Interviewer: A tryptophan sits on a loop of our target, bacteriohemerythrin, beside a helix that mixes hydrophobic and charged side chains. The binder facing it is a helical minibinder of 91 residues.

The target sequence is: MEKFERIYWNPRYTVYDDVIDRQHQKLFAITNKLIDKYESDSEECYDVLSDLVEYLSEHFKTEQVVMMKLRFWAYEKHIKDHQRFIDKIEDFIKKYQNGQVCLTTEILTFLRDWIFSHTTKEDLKFGELLKISRRV

The starting binder is: NEEKEEKKKEIIKEIIKFIITVFKDYEADDPDDEEVRDLIDKIIKKAKDLLEDFEKSGNWKKAKKELKKILKLLKKLFPDFGEFLLSILDQ

A model of the two together, with the target as the first chain:
């Protein structure tokens, strides 16, 4: 059985903030754990998915505070994107608990790719602003 | 002193580069708003011209003055963000 591709944090993905960088690393670890449980056909997949959502919510709150302090120009768009993603996962969890849906490779690919792209592409923009603001 | 002057040169350069890089892919909430598109294009053009002039001359005092004009245009689109960048530049 071929392994589902994992995501790994790299120093080039820094947003120049130690707290947010550590949170991104933890997000990658939780995402990989979800993949591990899915590949092993573990009943624990739901628990890990719930952990991911909870951690994402805490991480997004941290990001949003920093973005507000920097007056980040895309702040409102980021909040909407964050909420949209959380709502989608929470809706999936409710349907899964009711036996209406199953985790699939497609859903896992979506979650992994969204988390990776968001942290390494979208968050880098405010990371550059953080770098500038801390030079003063 | 030289260290303080070098920091100012770096801050000015980084803000100019940030404007060019981040706003070149800007997607407006209303894509048909020609006024917003024109202002973004103007800001990017001015920032690119300023970067070129600053890299040639090294005159950070002139570059700071010109960057303030660009940031005032940016403030028309993003008042809080523009004001934040102005505050960094004035430190």
């Amino acid at each position: 059985m071929e392994k589902f591709e994992r995501i790994y944090w790299n120093p080039r993905y820094t947003v120049y903030d130690d707290v947010i960088d550590r949170q991104h690393q933890k997000l990658f670890a939780i995402t990989n754990k979800l993949i591990d449980k899915y590949e092993s056909d573990s009943e624990e997949c739901y628990d890990v998915l719930s952990d991911l959502v909870e951690y994402l919510s805490e991480h997004f709150k941290t990001e949003q505070v920093v973005m507000m302090k920097l007056r980040f120009w895309a702040y409102e768009k980021h909040i909407k994107d964050h909420q949209r993603f959380i709502d989608k996962i929470e809706d999936f969890i409710k349907k899964y608990q009711n036996g209406q849906v199953c985790l699939t490779t497609e859903i896992l690919t979506f979650l992994r790719d969204w988390i990776f792209s968001h942290t390494t592409k979208e968050d880098l923009k405010f990371g550059e602003l953080l770098k500038i603001s801390r030079r003063v | 002193n030289e260290e303080k002057e070098e920091k100012k040169k770096e801050i000015i350069k980084e803000i100019i580069k940030f404007i060019i890089t981040v706003f070149k892919d800007y997607e407006a909430d209303d894509p048909d708003d020609e006024e917003v598109r024109d202002l973004i294009d103007k800001i990017i053009k001015k920032a690119k011209d300023l970067l070129e002039d600053f890299e040639k001359s090294g005159n950070w005092k002139k570059a700071k003055k010109e960057l303030k004009k660009i940031l005032k245009l940016l403030k028309k689109l993003f008042p809080d963000f523009g004001e934040f960048l102005l505050s960094i530049l004035d430190q």

How do they meet?

Designer: That tryptophan is the target's W73, and binder residues V22, F23, F78 and F81 gather around it. The binder's F18, on helix 1, and F84 and I88, on helix 4, cover a patch that includes the target's L70, L129 and I132. The structures here are computational predictions, and every outcome is calculated from the modelled interface rather than measured.

Interviewer: Each design comes from the parent, meaning the best design so far. What does F81Q, on helix 4, do?

Designer: It ranks about the same, so the parent stays. The phenylalanine lies against the target's F72, W73 and L129. Glutamine gives up F72, keeps the others and hydrogen-bonds to the backbone of W73, while the binder's E14 gains salt bridges to the target's K131 and R135. The polar gains may offset the lost ring.

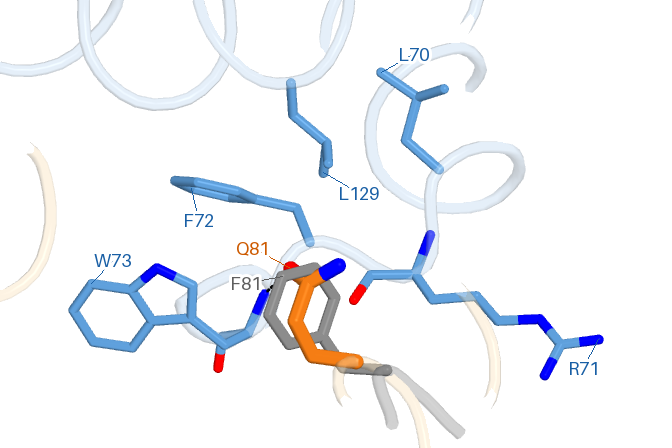
F81Q is shown with the old side chain in gray, the new one in orange, and target residues including F72, W73 and L129 in blue. Each close-up shows one of several predicted models, with close polar atoms joined by dashes; the description keeps to bonds found in a majority of the models.

Interviewer: What about T21N, F23A and D29E, all on helix 1?

Designer: The modelled interface improves, and this becomes the parent. N21 grazes the target's E128 and E29 reaches its K77, where neither old residue has a steady contact. Alanine at 23 loses the contact with W73, but the binder's E14 and D25 gain salt bridges to the target's R135 and K125. Better charge pairing may explain the result, though no single mutation can take the credit.

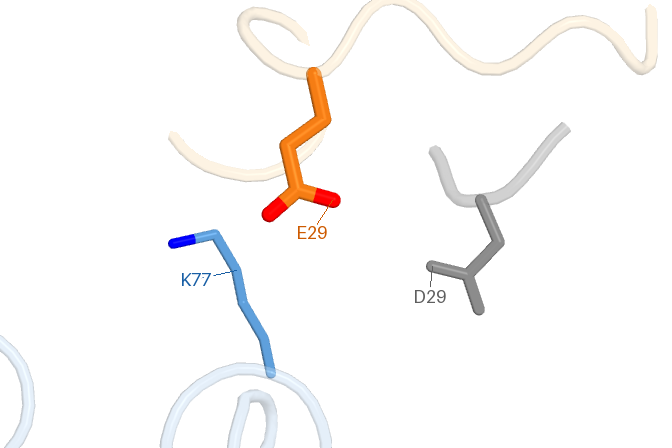
D29E is shown beside the target's K77, with the old binder laid onto the new pose.

Interviewer: And D49E on helix 2 with G82A on helix 4?

Designer: That design ranks worse and is dropped. Neither position has a steady contact with the target before or after, so the contacts don't explain the decline.

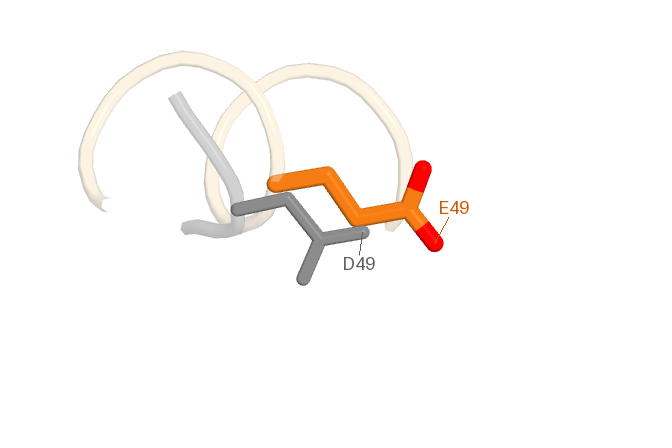
D49E is shown with no target residue near enough to draw.

Interviewer: How do I11E, N21H and V22Y fare on helix 1?

Designer: The modelled interface deteriorates sharply, and none is kept. In the parent, I11 and N21 brush the target's R135 and E128, and V22 rests against its W73. The new design cannot be placed reliably, so its contacts are unknown. Tyrosine might crowd the tryptophan, but the other mutations could also be responsible.

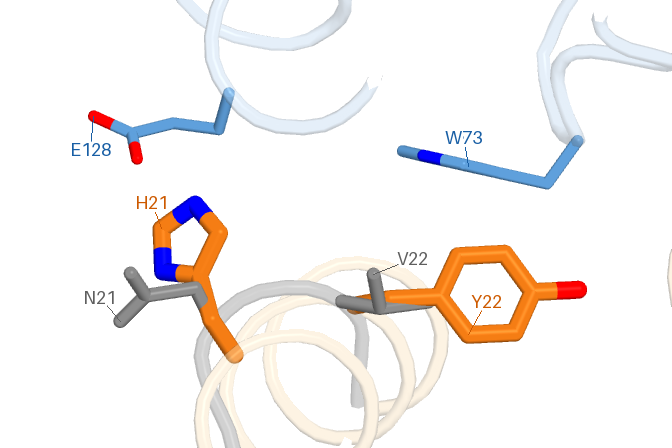
V22Y and N21H are shown with the target's W73 and E128.

Interviewer: Suppose I11F comes with F81W?

Designer: They are expected to hurt badly, so the parent stands. Its I11 lightly meets the target's R135, and its F81 sits against W73 and L129. Both mutations add bulk, which may not fit there, but the prediction gives no dependable arrangement in which to check.

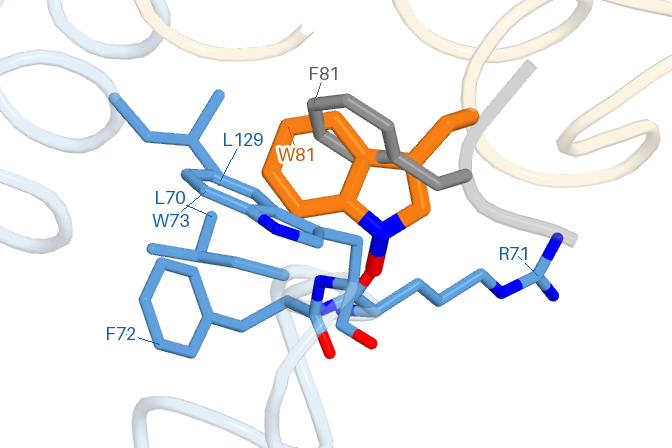
F81W is shown among the target's L70, R71, F72, W73 and L129.

Interviewer: What happens with K7E, E10W and E29T on helix 1?

Designer: The design ranks worse and is set aside. The parent's K7 and E10 skim the target's R135, and its E29 lies against the target's K77. The mutations reverse one charge and remove two others along the rim of the site. The binder's placement becomes uncertain, so I can't say which change matters.

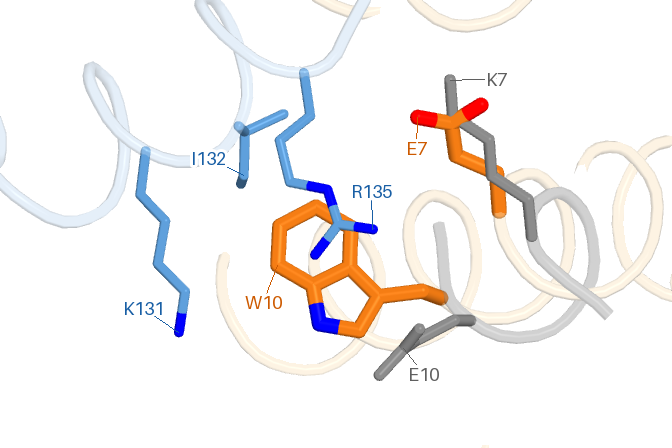
E10W and K7E are shown near the target's K131, I132 and R135.

Interviewer: And I15E alone, on the same helix?

Designer: It ranks better and is carried forward. Isoleucine only grazes the target's I132, while glutamate grazes R135 as well. The binder's I11 settles against R135 and its D25 against W73, although its I88 loses the target's V136. An acid plausibly suits a position so near an arginine, even though no salt bridge appears.

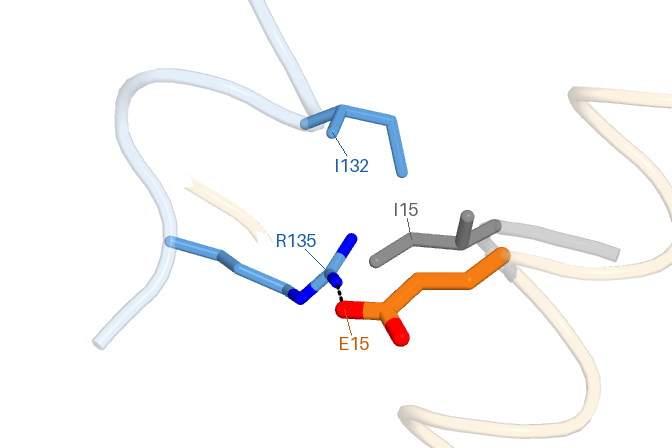
I15E is shown with the target's I132 and R135.

Interviewer: What if F81Q returns, paired with E14D on helix 1?

Designer: The modelled interface improves, and both join the parent. E14 has only glancing contact with the target's K131 and R135, whereas the shorter aspartate forms salt bridges to both and touches I132. Q81 again trades the target's F72 for a hydrogen bond to the W73 backbone.

Elsewhere, the binder's E10 gains a salt bridge to R135 and its E15 rests more fully on I132. Its F18 loses contact with W73, D25 loses a hydrogen bond to that residue, and E29 leaves the target's K77. Since F81Q alone is neutral in the starting binder, E14D or the combination may be what helps, but the parents differ.

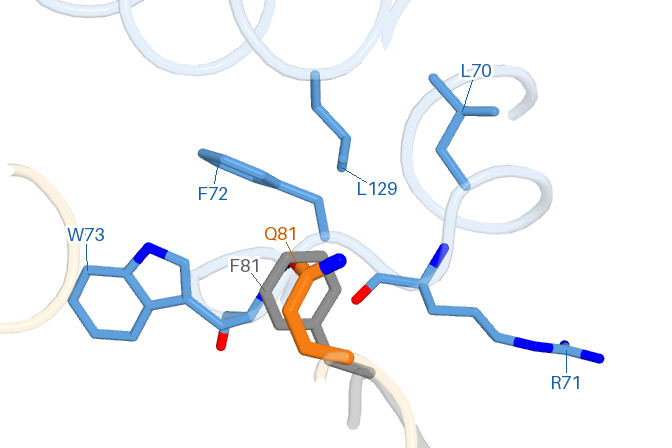
F81Q is shown with the target's L70, R71, F72, W73 and L129.

Interviewer: How does E10L compare?

Designer: It is expected to help, and the parent takes it on. Glutamate both touches the target's R135 and forms a salt bridge with it, while leucine keeps only the touch. Arginine has a hydrocarbon stretch that leucine can lie along, and with the binder's D14 and E15 nearby, another acid may be unnecessary.

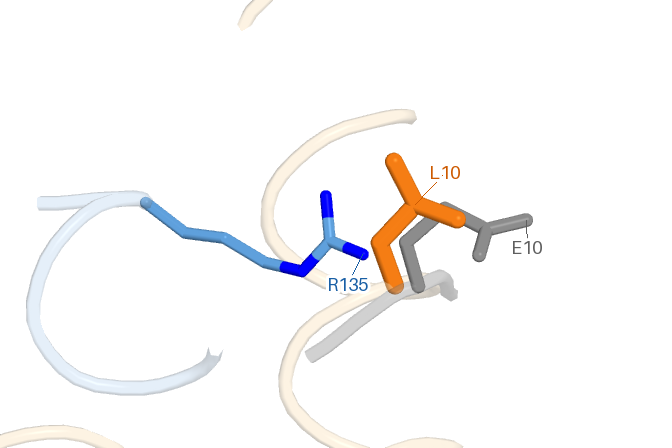
E10L is shown beside the target's R135.

Interviewer: What about F78M, in a binder loop?

Designer: The modelled interface deteriorates, so phenylalanine stays. Either side chain contacts the target's W73, but with methionine the binder's F18 loses the target's F72. A rigid aromatic ring may support this corner better than a flexible chain.

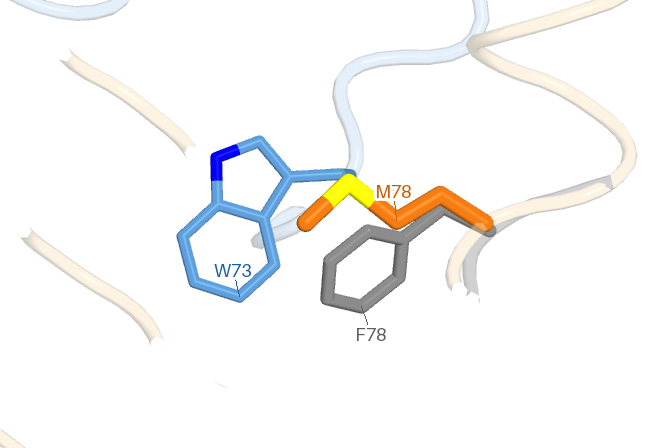
F78M is shown next to the target's W73.

Interviewer: And L39T on helix 2?

Designer: The ranking is essentially unchanged, and the parent keeps leucine. Neither residue makes steady contact with the target, which fits that result.

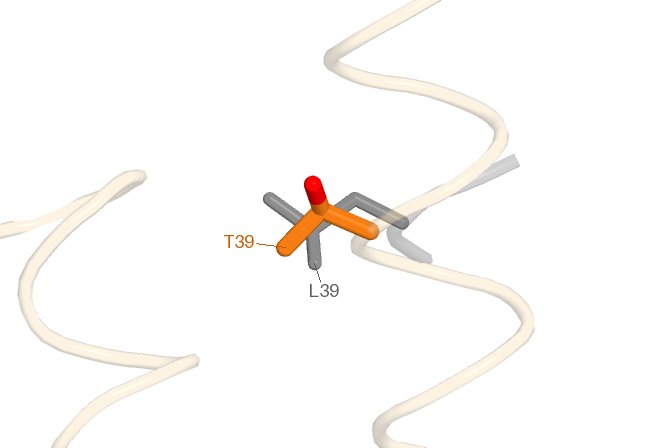
L39T is shown without target residues, as none is close enough.

Interviewer: What comes of I11V and E15M on helix 1, with I88L on helix 4?

Designer: They leave the design about level with the parent and aren't adopted. V11 keeps the target's R135 and adds V136, and M15 meets I132 as glutamate does. L88 holds V136 but loses I132 and S133, while the binder's Q81 loses the target's L129. The gains and losses may cancel.

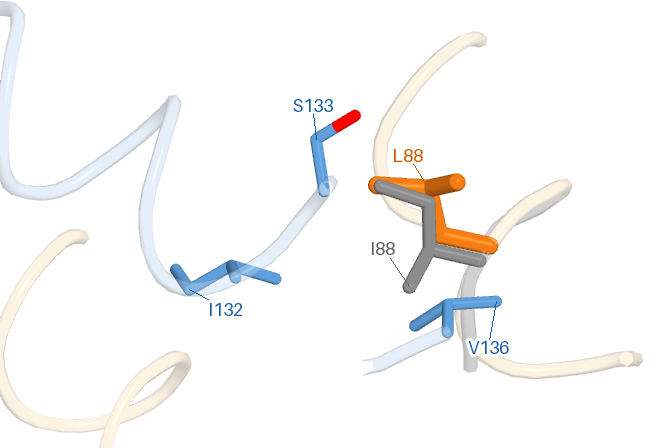
I88L is shown with the target's I132, S133 and V136.

Interviewer: How about V22K with D25E?

Designer: That pair ranks far worse and is discarded. In the parent, both positions lie against the target's W73, and D25 forms a salt bridge with its K125. No trustworthy complex emerges after the change. Lysine brings length and charge to a compact hydrophobic contact, and glutamate could misalign the salt bridge, so either might contribute.

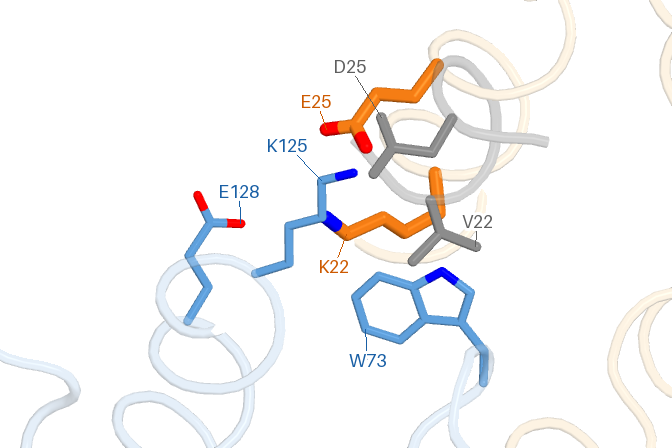
V22K and D25E are shown with the target's W73, K125 and E128.

Interviewer: And V22W together with D80N and Q81K?

Designer: The modelled interface deteriorates greatly, leaving the parent in place. Its V22 touches the target's W73, its D80 touches R71, and its Q81 contacts L129 and bonds to the W73 backbone. The new contacts are too uncertain to describe. Crowding at W73 is one possible cause, and a more positive surface facing R71 is another.

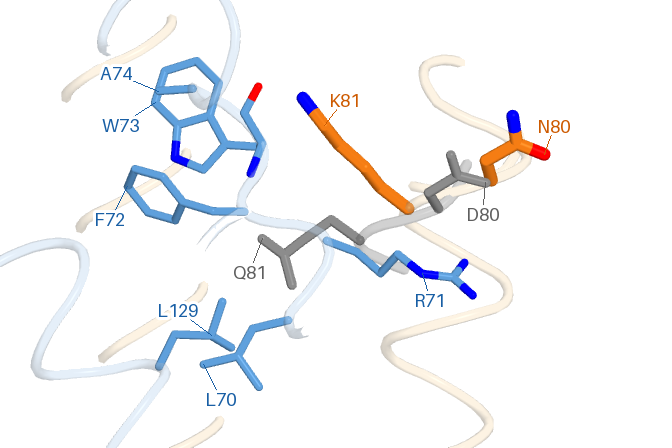
Q81K and D80N are shown near the target's R71, W73 and L129, with the variant laid onto the earlier design's pose.

Interviewer: What does K7R do?

Designer: It makes no appreciable difference, so lysine remains. Arginine lies more fully against the target's R135, which lysine only brushes. Both carry the same charge as R135, which may limit the value of closer contact.

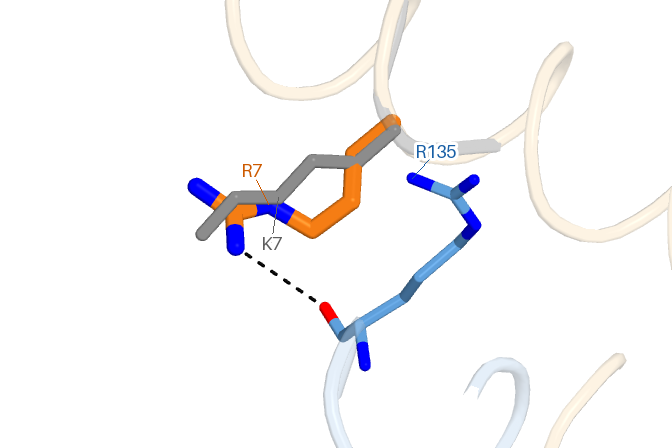
K7R is shown beside the target's R135.

Interviewer: What about F18V, D80K and Q81W?

Designer: Together they are expected to hurt severely, and none carries forward. The parent's F18 spans the target's F72, E128, L129 and I132, a reach valine is unlikely to match. D80K puts a positive charge where aspartate meets the target's R71, and Q81W replaces the amide that bonds to W73. All are plausible causes, but the design has no reliable placement and the mutations aren't separated.

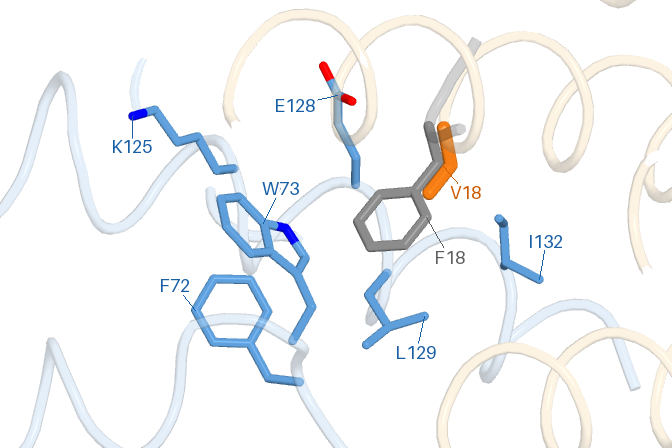
F18V is shown among target residues including F72, E128, L129 and I132.

Interviewer: And F84D on helix 4, with Q91I at the binder's tail?

Designer: It ranks far worse, and the parent is retained. F84 lies against the target's L70, R71 and L129, and Q91 against its V136. With the mutations, the prediction cannot settle where the binder sits. I suspect the cost of putting a charge against leucines, though Q91I cannot be cleared.

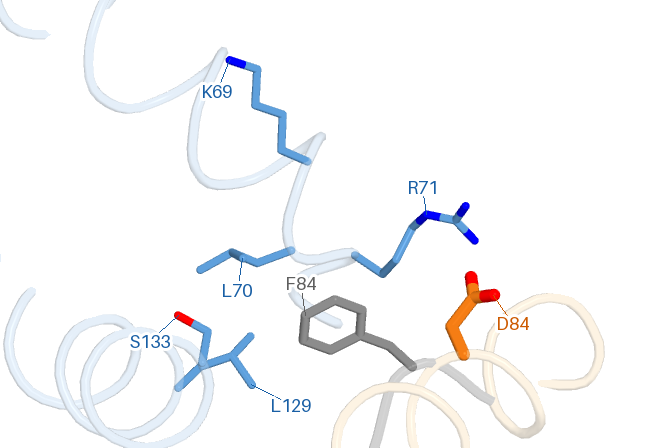
F84D is shown near the target's L70, R71 and L129, with the variant laid onto the earlier design's pose.

Interviewer: Which design comes out best overall?

Designer: The one carrying E10L, E14D, I15E, T21N, F23A, D29E and F81Q. It ranks far better than the start, and its interface is predicted with confidence.

Its sequence is: NEEKEEKKKLIIKDEIKFIINVAKDYEAEDPDDEEVRDLIDKIIKKAKDLLEDFEKSGNWKKAKKELKKILKLLKKLFPDQGEFLLSILDQ

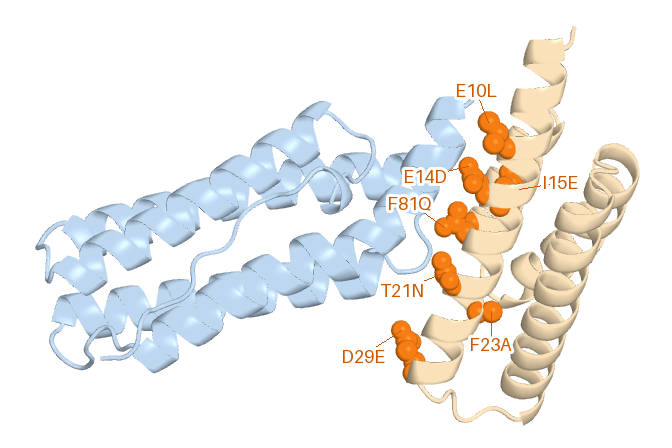
The whole final complex is shown with the target in pale blue, the binder in pale orange, and side chains that differ from the start as orange spheres.

Interviewer: So what does this target want from a binder?

Designer: The predictions favor a hydrophobic center with matched polar edges. The target's W73 is surrounded by the binder's V22, D25, Y26, F78 and Q81. Phenylalanine is preferred to methionine at 78, while 81 accepts either phenylalanine or a glutamine that bonds to the backbone. The binder's aromatic F18 and F84, with its aliphatic L85 and I88, cover the target's L70, L129 and I132.

At the edges, the favored binder has aspartates at 14 and 25, pairing with the target's R135 and K125, and an asparagine at 21 that hydrogen-bonds to the target's E128. Near R135, binder position 15 does better as glutamate and position 10 as leucine, so not every salt bridge is worth keeping.

The predictions argue against bulky or positive replacements at binder position 22, tryptophan or lysine at 81, and removing the rings at 18 and 84. Those warnings all come from combined mutations, so they mark risks rather than isolated effects.